Notes on an antibody Fv against a bacterial Panacea domain

The surface covered here is a patch of helix and loop, rich in tyrosine, with a tryptophan at one edge and a few acidic and polar residues at the other. It belongs to the Panacea domain-containing protein of Megamonas funiformis, and the binder is an antibody Fv with one heavy and one light variable domain. Everything said below about structure or binding is calculated; nothing has been measured at the bench. Residues are numbered sequentially along each chain as shown.

Target sequence: MKYSALDIVHYIITYSCEMNMRITNLRLQKLLYFIQQEYLKDYGKPLFFDDICAWKYGPVVPNVYYIYSGYGGLPILNKYESNLPNEIKKIY
Starting binder, heavy then light: VH: EVQLVESGGGLVQPGGSLRLSCAASGFTLSNAILHWVRQAPGKGLEWVAYIMVDADYTSYADSVKGRFTISADTSKNTAYLQMNSLRAEDTAVYYCARLEYTPTPTGVAYLQYWGQGTLVTVSS VL: DIQMTQSPSSLSASVGDRVTITCRASQSIYNYLAWYQQKPGKAPKLLIYSASTLQSGVPSRFSGSRSGTDFTLTISSLQPEDFATYYCQQIYNSVPLTFGQGTKVEIK

In silico complex, binder last:
């Protein structure tokens, strides 16, 4: 099963909001990079199919950055329905 | 008041080049995500390219990759589409449009502001 | 790439009719969908974002809904000024962004 980075993001943001944790667009990008690298290390294949690009401020998934660009540096405040399998959720 | 005004369209031969301009007013281009969307005569809308100006990040449709270059000059508050190696199928009205973040917590981005378009005709 | 299949390609209706236009995504796009209206010789105008939220200044006769990957634009009582072409756009994947092929609404 292949996931988009947005599928992973929906889970991350929902969890962060439920746990009263602040997450900004750029912090989200760092988490996506970490999760993808850990998944590659553990399973030998990517968790999500989106490319991670090297920007001057760190690794970025452009589509995710695009979607949340309106927040600027402010915390993202959303709740989404998440349907990720439990084994994927344990990485976060 | 947000405005986008395209210019630079015209008649050009296949293989030729043309540079389109999108002059922005009422907002600072450096903080914007700006798109070019084209529409061939009698046809639907086709996304061409966007630039996230603050990130200096660009993305292109497969049909124009390697031929078109989107750029911005923040000192002039103007974006550009450099079109090279033009083909007959590039004939279209070219719109520039600005992405707007919705005020809702969904964070869904959409094209709120559009220019009136500039016509590019590629014909021998 | 995400394909957006719009139907019908065109329709004719009378003033006062209820008009329904559908757009189907080739995969889940959640509610990342916008509807635009375009009149001849004019730029597109945003009607609906997030699948169902009406843009400011858009008449309440317009509405949008989602059922899975099927999205619907409804005009509850067609007016003469609603003669236009309507496009859906997915915003789930920005590389590339994709539009539906459009639905032309003609008033009898």
């Amino acid at each position: 099963m292949k996931y988009s980075a947005l599928d992973i993001v929906h889970y991350i943001i929902t969890y962060s909001c439920e746990m009263n944790m602040r997450i900004t667009n750029l912090r989200l990008q760092k988490l996506l990079y970490f999760i993808q690298q850990e998944y590659l290390k553990d399973y030998g294949k990517p968790l999500f199919f989106d490319d991670i690009c090297a920007w001057k401020y760190g690794p970025v998934v452009p589509n995710v950055y695009y979607i949340y660009s309106g927040y600027g540096g402010l915390p993202i405040l959303n709740k989404y329905e998440s349907n990720l399998p439990n084994e994927i959720k344990k990485i976060y | 008041e947000v405005q986008l005004v395209e210019s630079g369209g015209g008649l050009v031969q296949p293989g030729g080049s043309l540079r389109l301009s999108c002059a922005a007013s009422g907002f600072t281009l450096s903080n914007a995500i700006l798109h070019w969307v084209r529409q061939a005569p009698g046809k639907g809308l086709e996304w061409v390219a966007y630039i996230m100006v603050d990130a200096d990040y660009t993305s292109y449709a497969d049909s124009v990759k390697g031929r078109f270059t989107i750029s911005a000059d923040t000192s002039k508050n103007t974006a550009y589409l450099q079109m090279n190696s033009l083909r007959a199928e590039d004939t279209a009205v070219y719109y520039c449009a600005r992405l707007e973040y919705t005020p809702t917590p969904t964070g869904v981005a959409y094209l709120q502001y559009w220019g009136q378009g500039t016509l590019v005709t590629v014909s021998s | 790439d995400i394909q957006m299949t719009q139907s019908p390609s065109s329709l004719s209706a009378s003033v006062g009719d209820r008009v329904t236009i559908t757009c189907r995504a080739s995969q889940s796009i959640y509610n990342y969908l916008a509807w635009y209206q375009q009149k001849p010789g004019k730029a597109p105008k945003l009607l609906i974002y997030s699948a169902s939220t009406l843009q400011s200044g858009v008449p309440s006769r317009f509405s949008g809904s989602r059922s899975g990957t099927d999205f619907t634009l409804t005009i509850s009582s067609l007016q003469p000024e609603d003669f236009a072409t309507y496009y859906c756009q997915q915003i789930y994947n920005s590389v590339p962004l994709t539009f539906g092929q459009g639905t032309k609404v003609e008033i009898k």

In the starting model, target Y66 sits at the center. Heavy I33, H35, Y50, M52 and L99 all pack against it, and H35 also hydrogen-bonds to it. Heavy M52, A55 and Y57 reach target W55, with Y57 also on P62. Heavy Y101 packs on G70, and the T106 backbone hydrogen-bonds to N78 and Y80. From the light chain, Y30 and Y32 cover the L6, D7, H10 and I67 area, while Y92 and S94 work around S4, L6, D7, N63 and Y66. This is the first parent sequence.

The first candidate carries light Y92→S, in CDR-L3. In the parent sequence Y92 hydrogen-bonds to target S4 and D7, packs on S4 and L6, and bonds to N63 through its backbone. Were the binder to take on Y92→S, the predicted result would be a large loss of binding. The model finds no placement it can trust, so there are no new contacts to read. A likely reason is size: serine is too small to replace tyrosine's ring. The parent sequence stays.

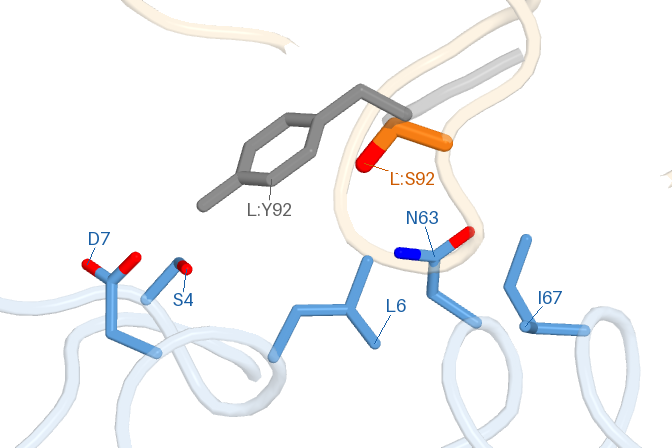
Light Y92→S near target S4, L6, D7, N63 and I67, with the old side chain gray, the new one orange and the target's residues blue. Each close-up shows one of several predicted models, with close polar atoms joined by dashes; the text follows the consensus of the predictions, so the two can differ.

The next candidate combines heavy Y50→F, heavy P105→F and light S94→G. Y50, in CDR-H2, packs on target Y66. P105, in CDR-H3, only grazes L77 and N78. S94, in CDR-L3, packs on Y66 and hydrogen-bonds to N63 with both backbone and side chain. With the three mutations in place, predicted binding falls steeply, and no reliable pose emerges. Glycine has no side chain to keep S94's contacts, which may contribute, but the three changes cannot be separated. The parent sequence is unchanged.

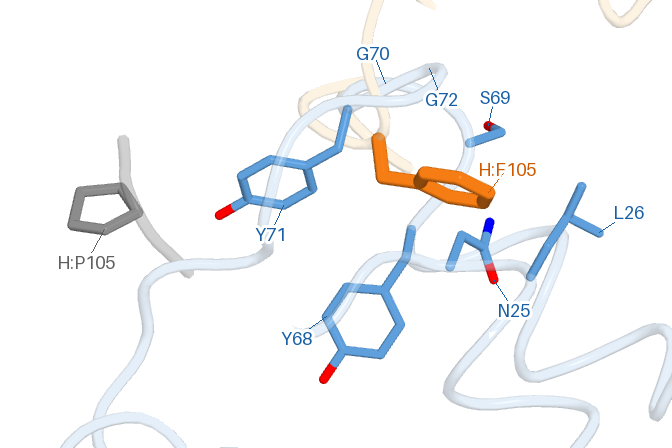
Heavy P105→F near target N25, L26, Y68, S69, G70, Y71 and G72.

Another triple follows: heavy M52→Y, heavy Y101→P and light I91→L. M52, in CDR-H2, packs on target W55, Y65 and Y66. Y101, in CDR-H3, packs on G70. I91, in CDR-L3, has only a light touch on Y66 and I67. Against the target, this trio makes for a much worse binder by prediction. The interface cannot be modelled with confidence, and the contacts do not show which mutation matters most. The parent sequence carries on.

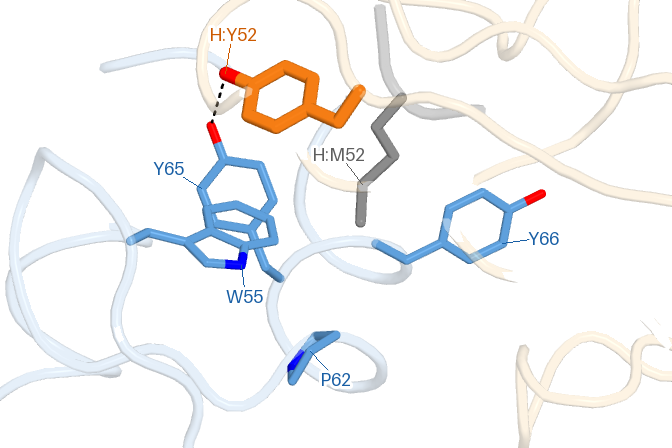
Heavy M52→Y near target W55, P62, Y65 and Y66.

Heavy position 101 now changes alone, Y101→H. The tyrosine packs on target G70 and makes no hydrogen bond there. All told, the Y101→H variant is predicted to bind the target more strongly. The histidine still packs on G70, and its side chain now hydrogen-bonds to the backbone of Y66 and to S69. The gain probably comes from a smaller polar ring that finds hydrogen-bonding partners where tyrosine had only packing. This candidate becomes the parent sequence.

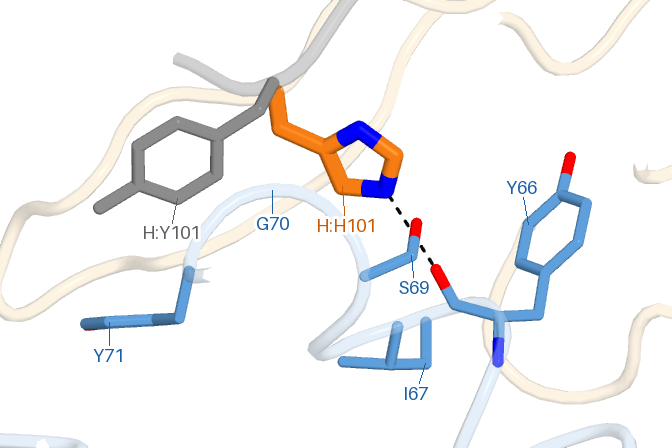
Heavy Y101→H near target Y66, I67, S69, G70 and Y71.

Heavy Y57→D is a single mutation in CDR-H2. Y57 packs on target W55 and P62, at the tryptophan edge of the site. Under Y57→D, the predicted affinity of this binder moves sharply downward, and the model has no dependable pose to offer. Aspartate is small and charged, so it is likely a poor substitute for an aromatic ring against tryptophan and proline. The parent sequence keeps Y57.

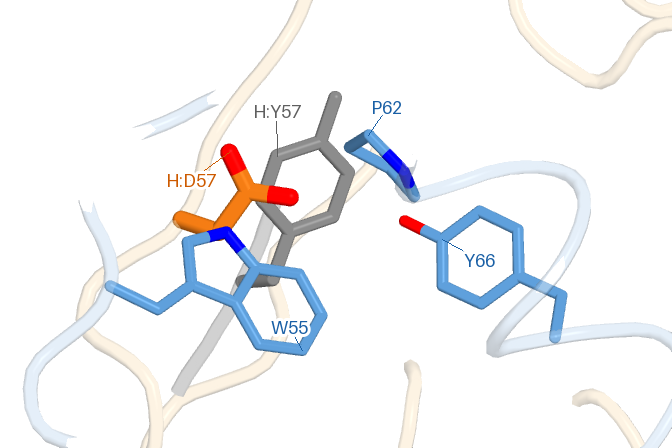
Heavy Y57→D near target W55, P62 and Y66.

Three tyrosines change together in the next candidate: heavy Y50→I, light Y32→L and light Y92→H. Y50 packs on target Y66. Y32, in CDR-L1, packs on L6, H10 and I67 and hydrogen-bonds to H10. Y92 hydrogen-bonds to S4 and D7, packs on L6, and holds N63 through its backbone. Were the binder to take on all three, the expected result would be a large loss of binding. Again no pose can be relied on. Leucine cannot make Y32's side-chain hydrogen bond, a plausible part of the loss, though the share of each mutation is unknown. The parent sequence stays.

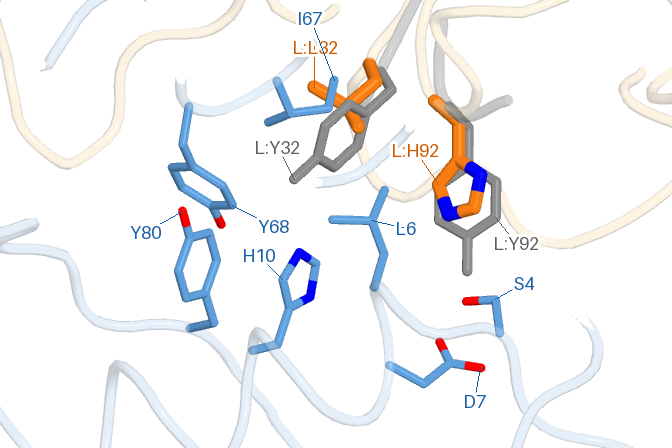
Light Y32→L and Y92→H near target S4, L6, D7, H10, I67, Y68 and Y80.

Heavy G107→N adds a side chain in CDR-H3, where the glycine comes only marginally close to target I67 and N78. With G107→N in place, predicted binding stays about level. The asparagine packs on Y71, and the backbone of heavy D54 gains a hydrogen bond to K56. These extra contacts bring no clear predicted benefit, and the model does not show why. The parent sequence keeps its glycine.

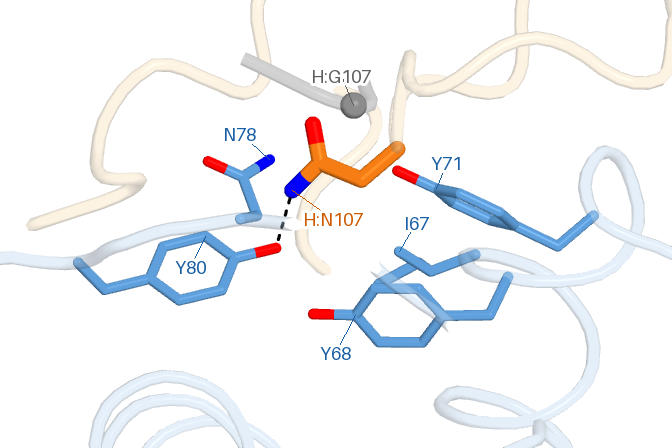
Heavy G107→N near target I67, Y68, Y71, N78 and Y80.

Light position 92 comes up again, this time as Y92→E alone. The tyrosine still has its hydrogen bonds to target S4 and D7, its packing on L6 and its backbone bond to N63. Against the target, Y92→E makes for a worse binder in the model, though the drop is plain rather than large. The glutamate keeps the packing on L6 but loses the hydrogen bonds to S4, D7 and N63, while light Y30 picks up packing on L6. Placing one acid beside another, D7, is a likely cost. The parent sequence is retained.

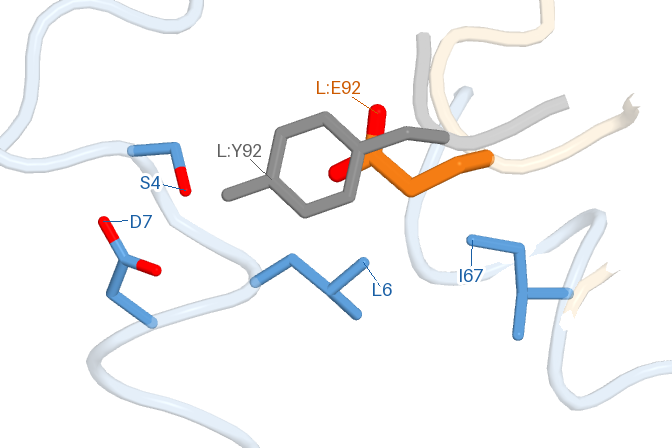
Light Y92→E near target S4, L6, D7 and I67.

The next candidate joins heavy H35→W, heavy P103→L and heavy T104→V. H35, in CDR-H1, packs on and hydrogen-bonds to target Y66. P103, in CDR-H3, packs on Y71, and its neighbor T104 makes only slight contact with Y71 and N78. All told, the triple variant is predicted to bind the target far more weakly, with no trustworthy pose. Tryptophan is much larger than histidine, so crowding around Y66 is one possibility, but the mutations arrive together and none can be singled out. The parent sequence continues.

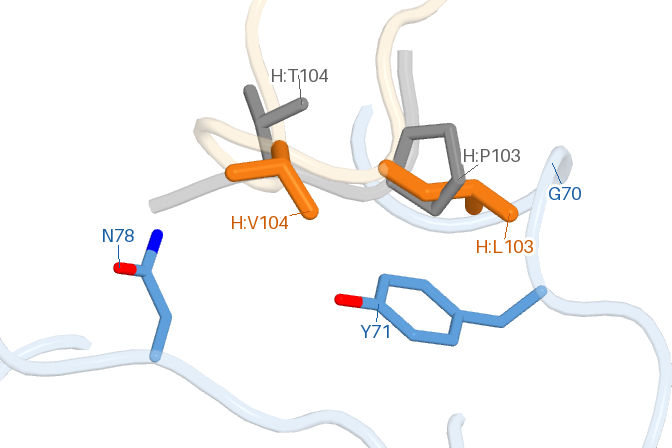
Heavy P103→L and T104→V near target G70, Y71 and N78.

Heavy A109→P sits late in CDR-H3, where the alanine makes only faint contact with target Y66. Under A109→P, the modelled affinity of this binder moves upward. The proline packs on I67, and light I91 now packs on Y66. Proline offers more nonpolar surface than alanine, which likely suits the isoleucine. The mutation is carried forward, and the parent sequence now holds H101 and P109 in the heavy chain.

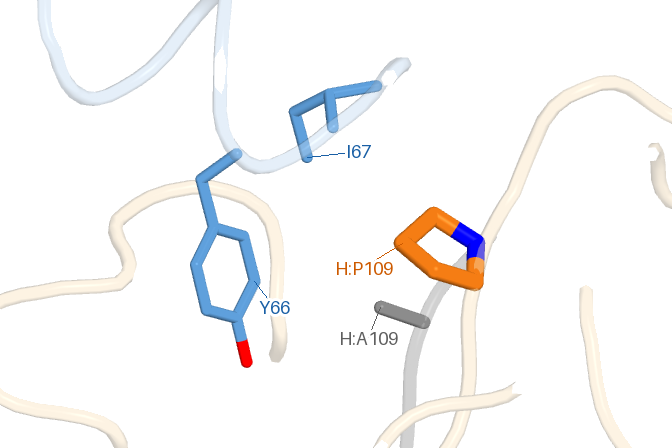
Heavy A109→P near target Y66 and I67.

Three CDR-H3 mutations come next: heavy E100→Y, H101→V and P109→T. E100 has no steady contact with the target. H101 lies close to G70 but touches it only weakly in this model, and P109 packs on I67. Were the binder to take on this set, the computed result would be a loss of binding, plain but not extreme. Y100 and V101 make no steady contact, and T109 packs on S69 instead of I67. The P105 backbone bond to N78 and the light I91 packing on Y66 disappear. New contacts form too: D54 makes a salt bridge with K56, P103 packs on G72, and the T104 backbone bonds to that of G70. They evidently do not compensate. Valine cannot hydrogen-bond through its side chain, which may matter at 101, but the effects are not separable. The parent sequence stays.

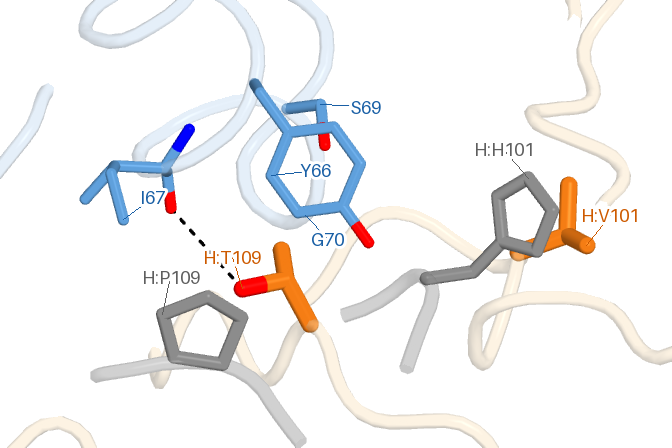
Heavy P109→T and H101→V near target Y66, I67, S69 and G70.

The same loop then takes heavy H101→R, T102→S and P103→L. H101 is still only lightly placed against target G70, T102 has no steady contact, and P103 packs on Y71. With these three in place, predicted binding stays roughly where it was. R101 hydrogen-bonds to the backbone of I67 and packs on G70 and Y71, L103 keeps the packing on Y71, and the G107 backbone bonds to N78. Arginine, like histidine, is polar enough to bond here, which may explain why the change is tolerated. With no clear gain, the parent sequence remains.

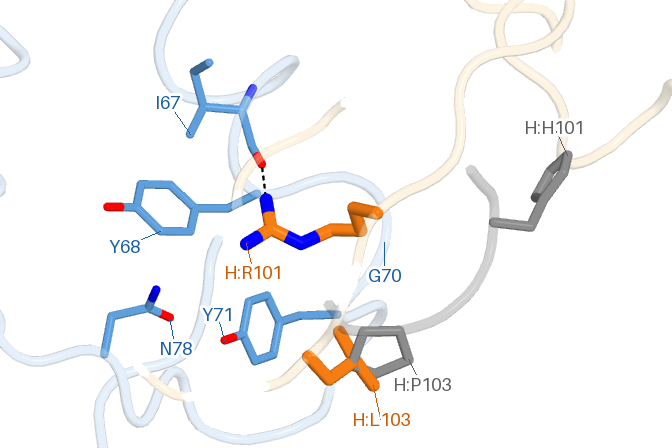
Heavy H101→R and P103→L near target I67, Y68, G70, Y71 and N78.

Another candidate brings together heavy M52→E, heavy D54→L and light Y30→E. M52 packs on target W55, Y65 and Y66. D54, also in CDR-H2, is only loosely near K56, Y57 and Y65. Y30, in CDR-L1, hydrogen-bonds to D7 and packs on H10 and E81. Against the target, this combination makes for a much worse binder by prediction, and its pose is too uncertain to interpret. The light-chain glutamate would face acidic D7 and E81, so charge repulsion is a reasonable suspicion, though not an isolated cause. The parent sequence is kept.

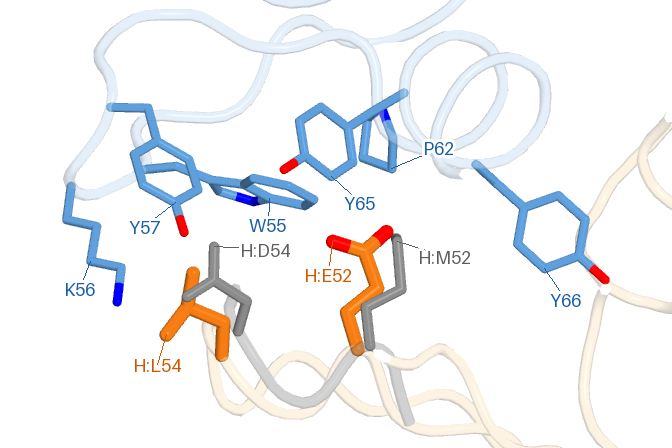
Heavy M52→E and D54→L near target W55, K56, Y57, P62, Y65 and Y66.

Now heavy T102→P, light I91→H and light V95→A are combined. I91 packs on target Y66, while T102 and V95 have no steady contact. All told, the triple variant is predicted to bind the target more strongly. H91 keeps the packing on Y66 and adds a hydrogen bond to it; P102 and A95 still touch nothing steadily. Heavy H101 gains hydrogen bonds to the backbone of I67 and G70, and the P105 backbone gains one to Y71, while P103 loses its packing on Y71. Histidine can both stack and hydrogen-bond, which plausibly suits a tyrosine, but the gain belongs to the set. All three mutations enter the parent sequence.

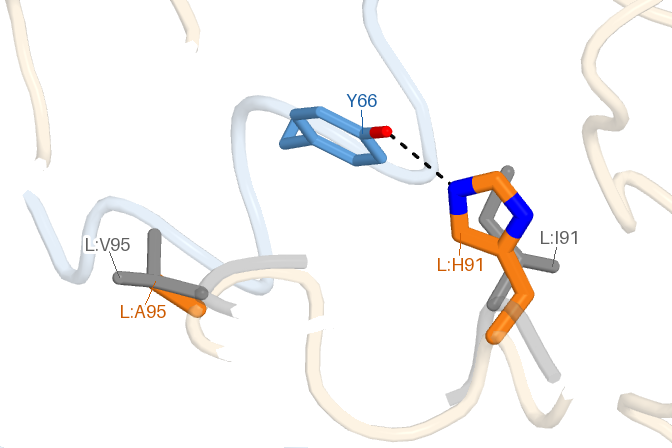
Light I91→H and V95→A near target Y66.

Light Y32→N is tested on its own. Y32 packs on target L6, H10 and I67 and hydrogen-bonds to H10. Under Y32→N, the predicted affinity of this binder moves sharply downward. The asparagine makes no steady contact with the target. It is polar but small and has no ring, so it probably cannot fill the tyrosine's place among these residues. The parent sequence stands.

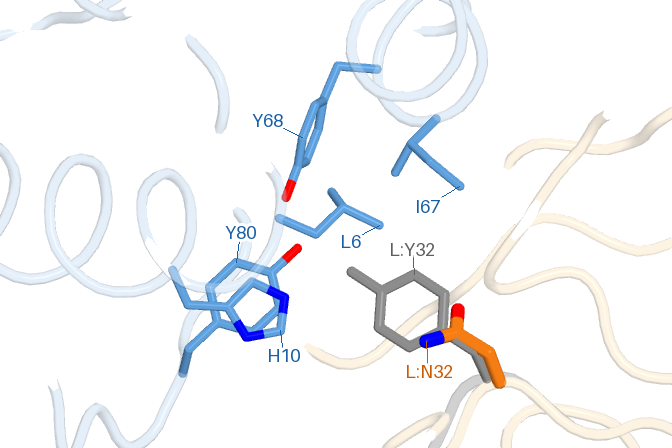
Light Y32→N near target L6, H10, I67, Y68 and Y80.

The best design overall is therefore the parent sequence with heavy Y101→H, T102→P and A109→P, and light I91→H and V95→A. It is predicted to bind far better than the starting binder, and its modelled interface is confident.

Final binder, heavy then light: VH: EVQLVESGGGLVQPGGSLRLSCAASGFTLSNAILHWVRQAPGKGLEWVAYIMVDADYTSYADSVKGRFTISADTSKNTAYLQMNSLRAEDTAVYYCARLEHPPTPTGVPYLQYWGQGTLVTVSS VL: DIQMTQSPSSLSASVGDRVTITCRASQSIYNYLAWYQQKPGKAPKLLIYSASTLQSGVPSRFSGSRSGTDFTLTISSLQPEDFATYYCQQHYNSAPLTFGQGTKVEIK

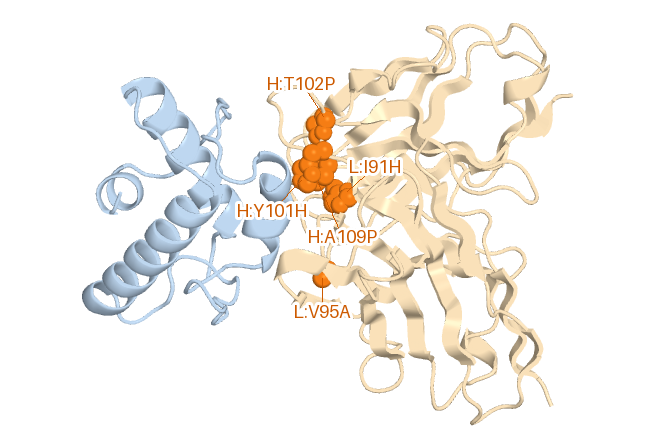
The whole final complex, with the target pale blue, the binder pale orange and the side chains that differ from the start shown as orange spheres.

Taken together, the predictions favor a binder that surrounds target Y66 and anchors both edges of the patch. Light Y32 and Y92 and heavy Y57 look like positions for large aromatic side chains: each suffers when changed alone, Y92 less severely as glutamate than as serine. At the W55 and P62 edge, a small acid in place of Y57 is best avoided. Heavy 101 favors a polar side chain that can reach the target's backbone around Y66 to G70; histidine is clearly helpful alone, arginine is tolerated in company, and the sets containing proline or valine do worse. Heavy 109 favors proline against I67, while threonine appears only in a losing set. Light 91 seems to suit histidine beside Y66, though that rests on a combined change. Heavy H35, Y50 and M52, and light Y30 and S94, are prudent to keep, since every set that alters them loses heavily, but none has been tested alone. Near D7 and E81, added negative charge looks unwise. Finally, new contacts are not enough by themselves: G107→N gains some and is predicted to bind no better.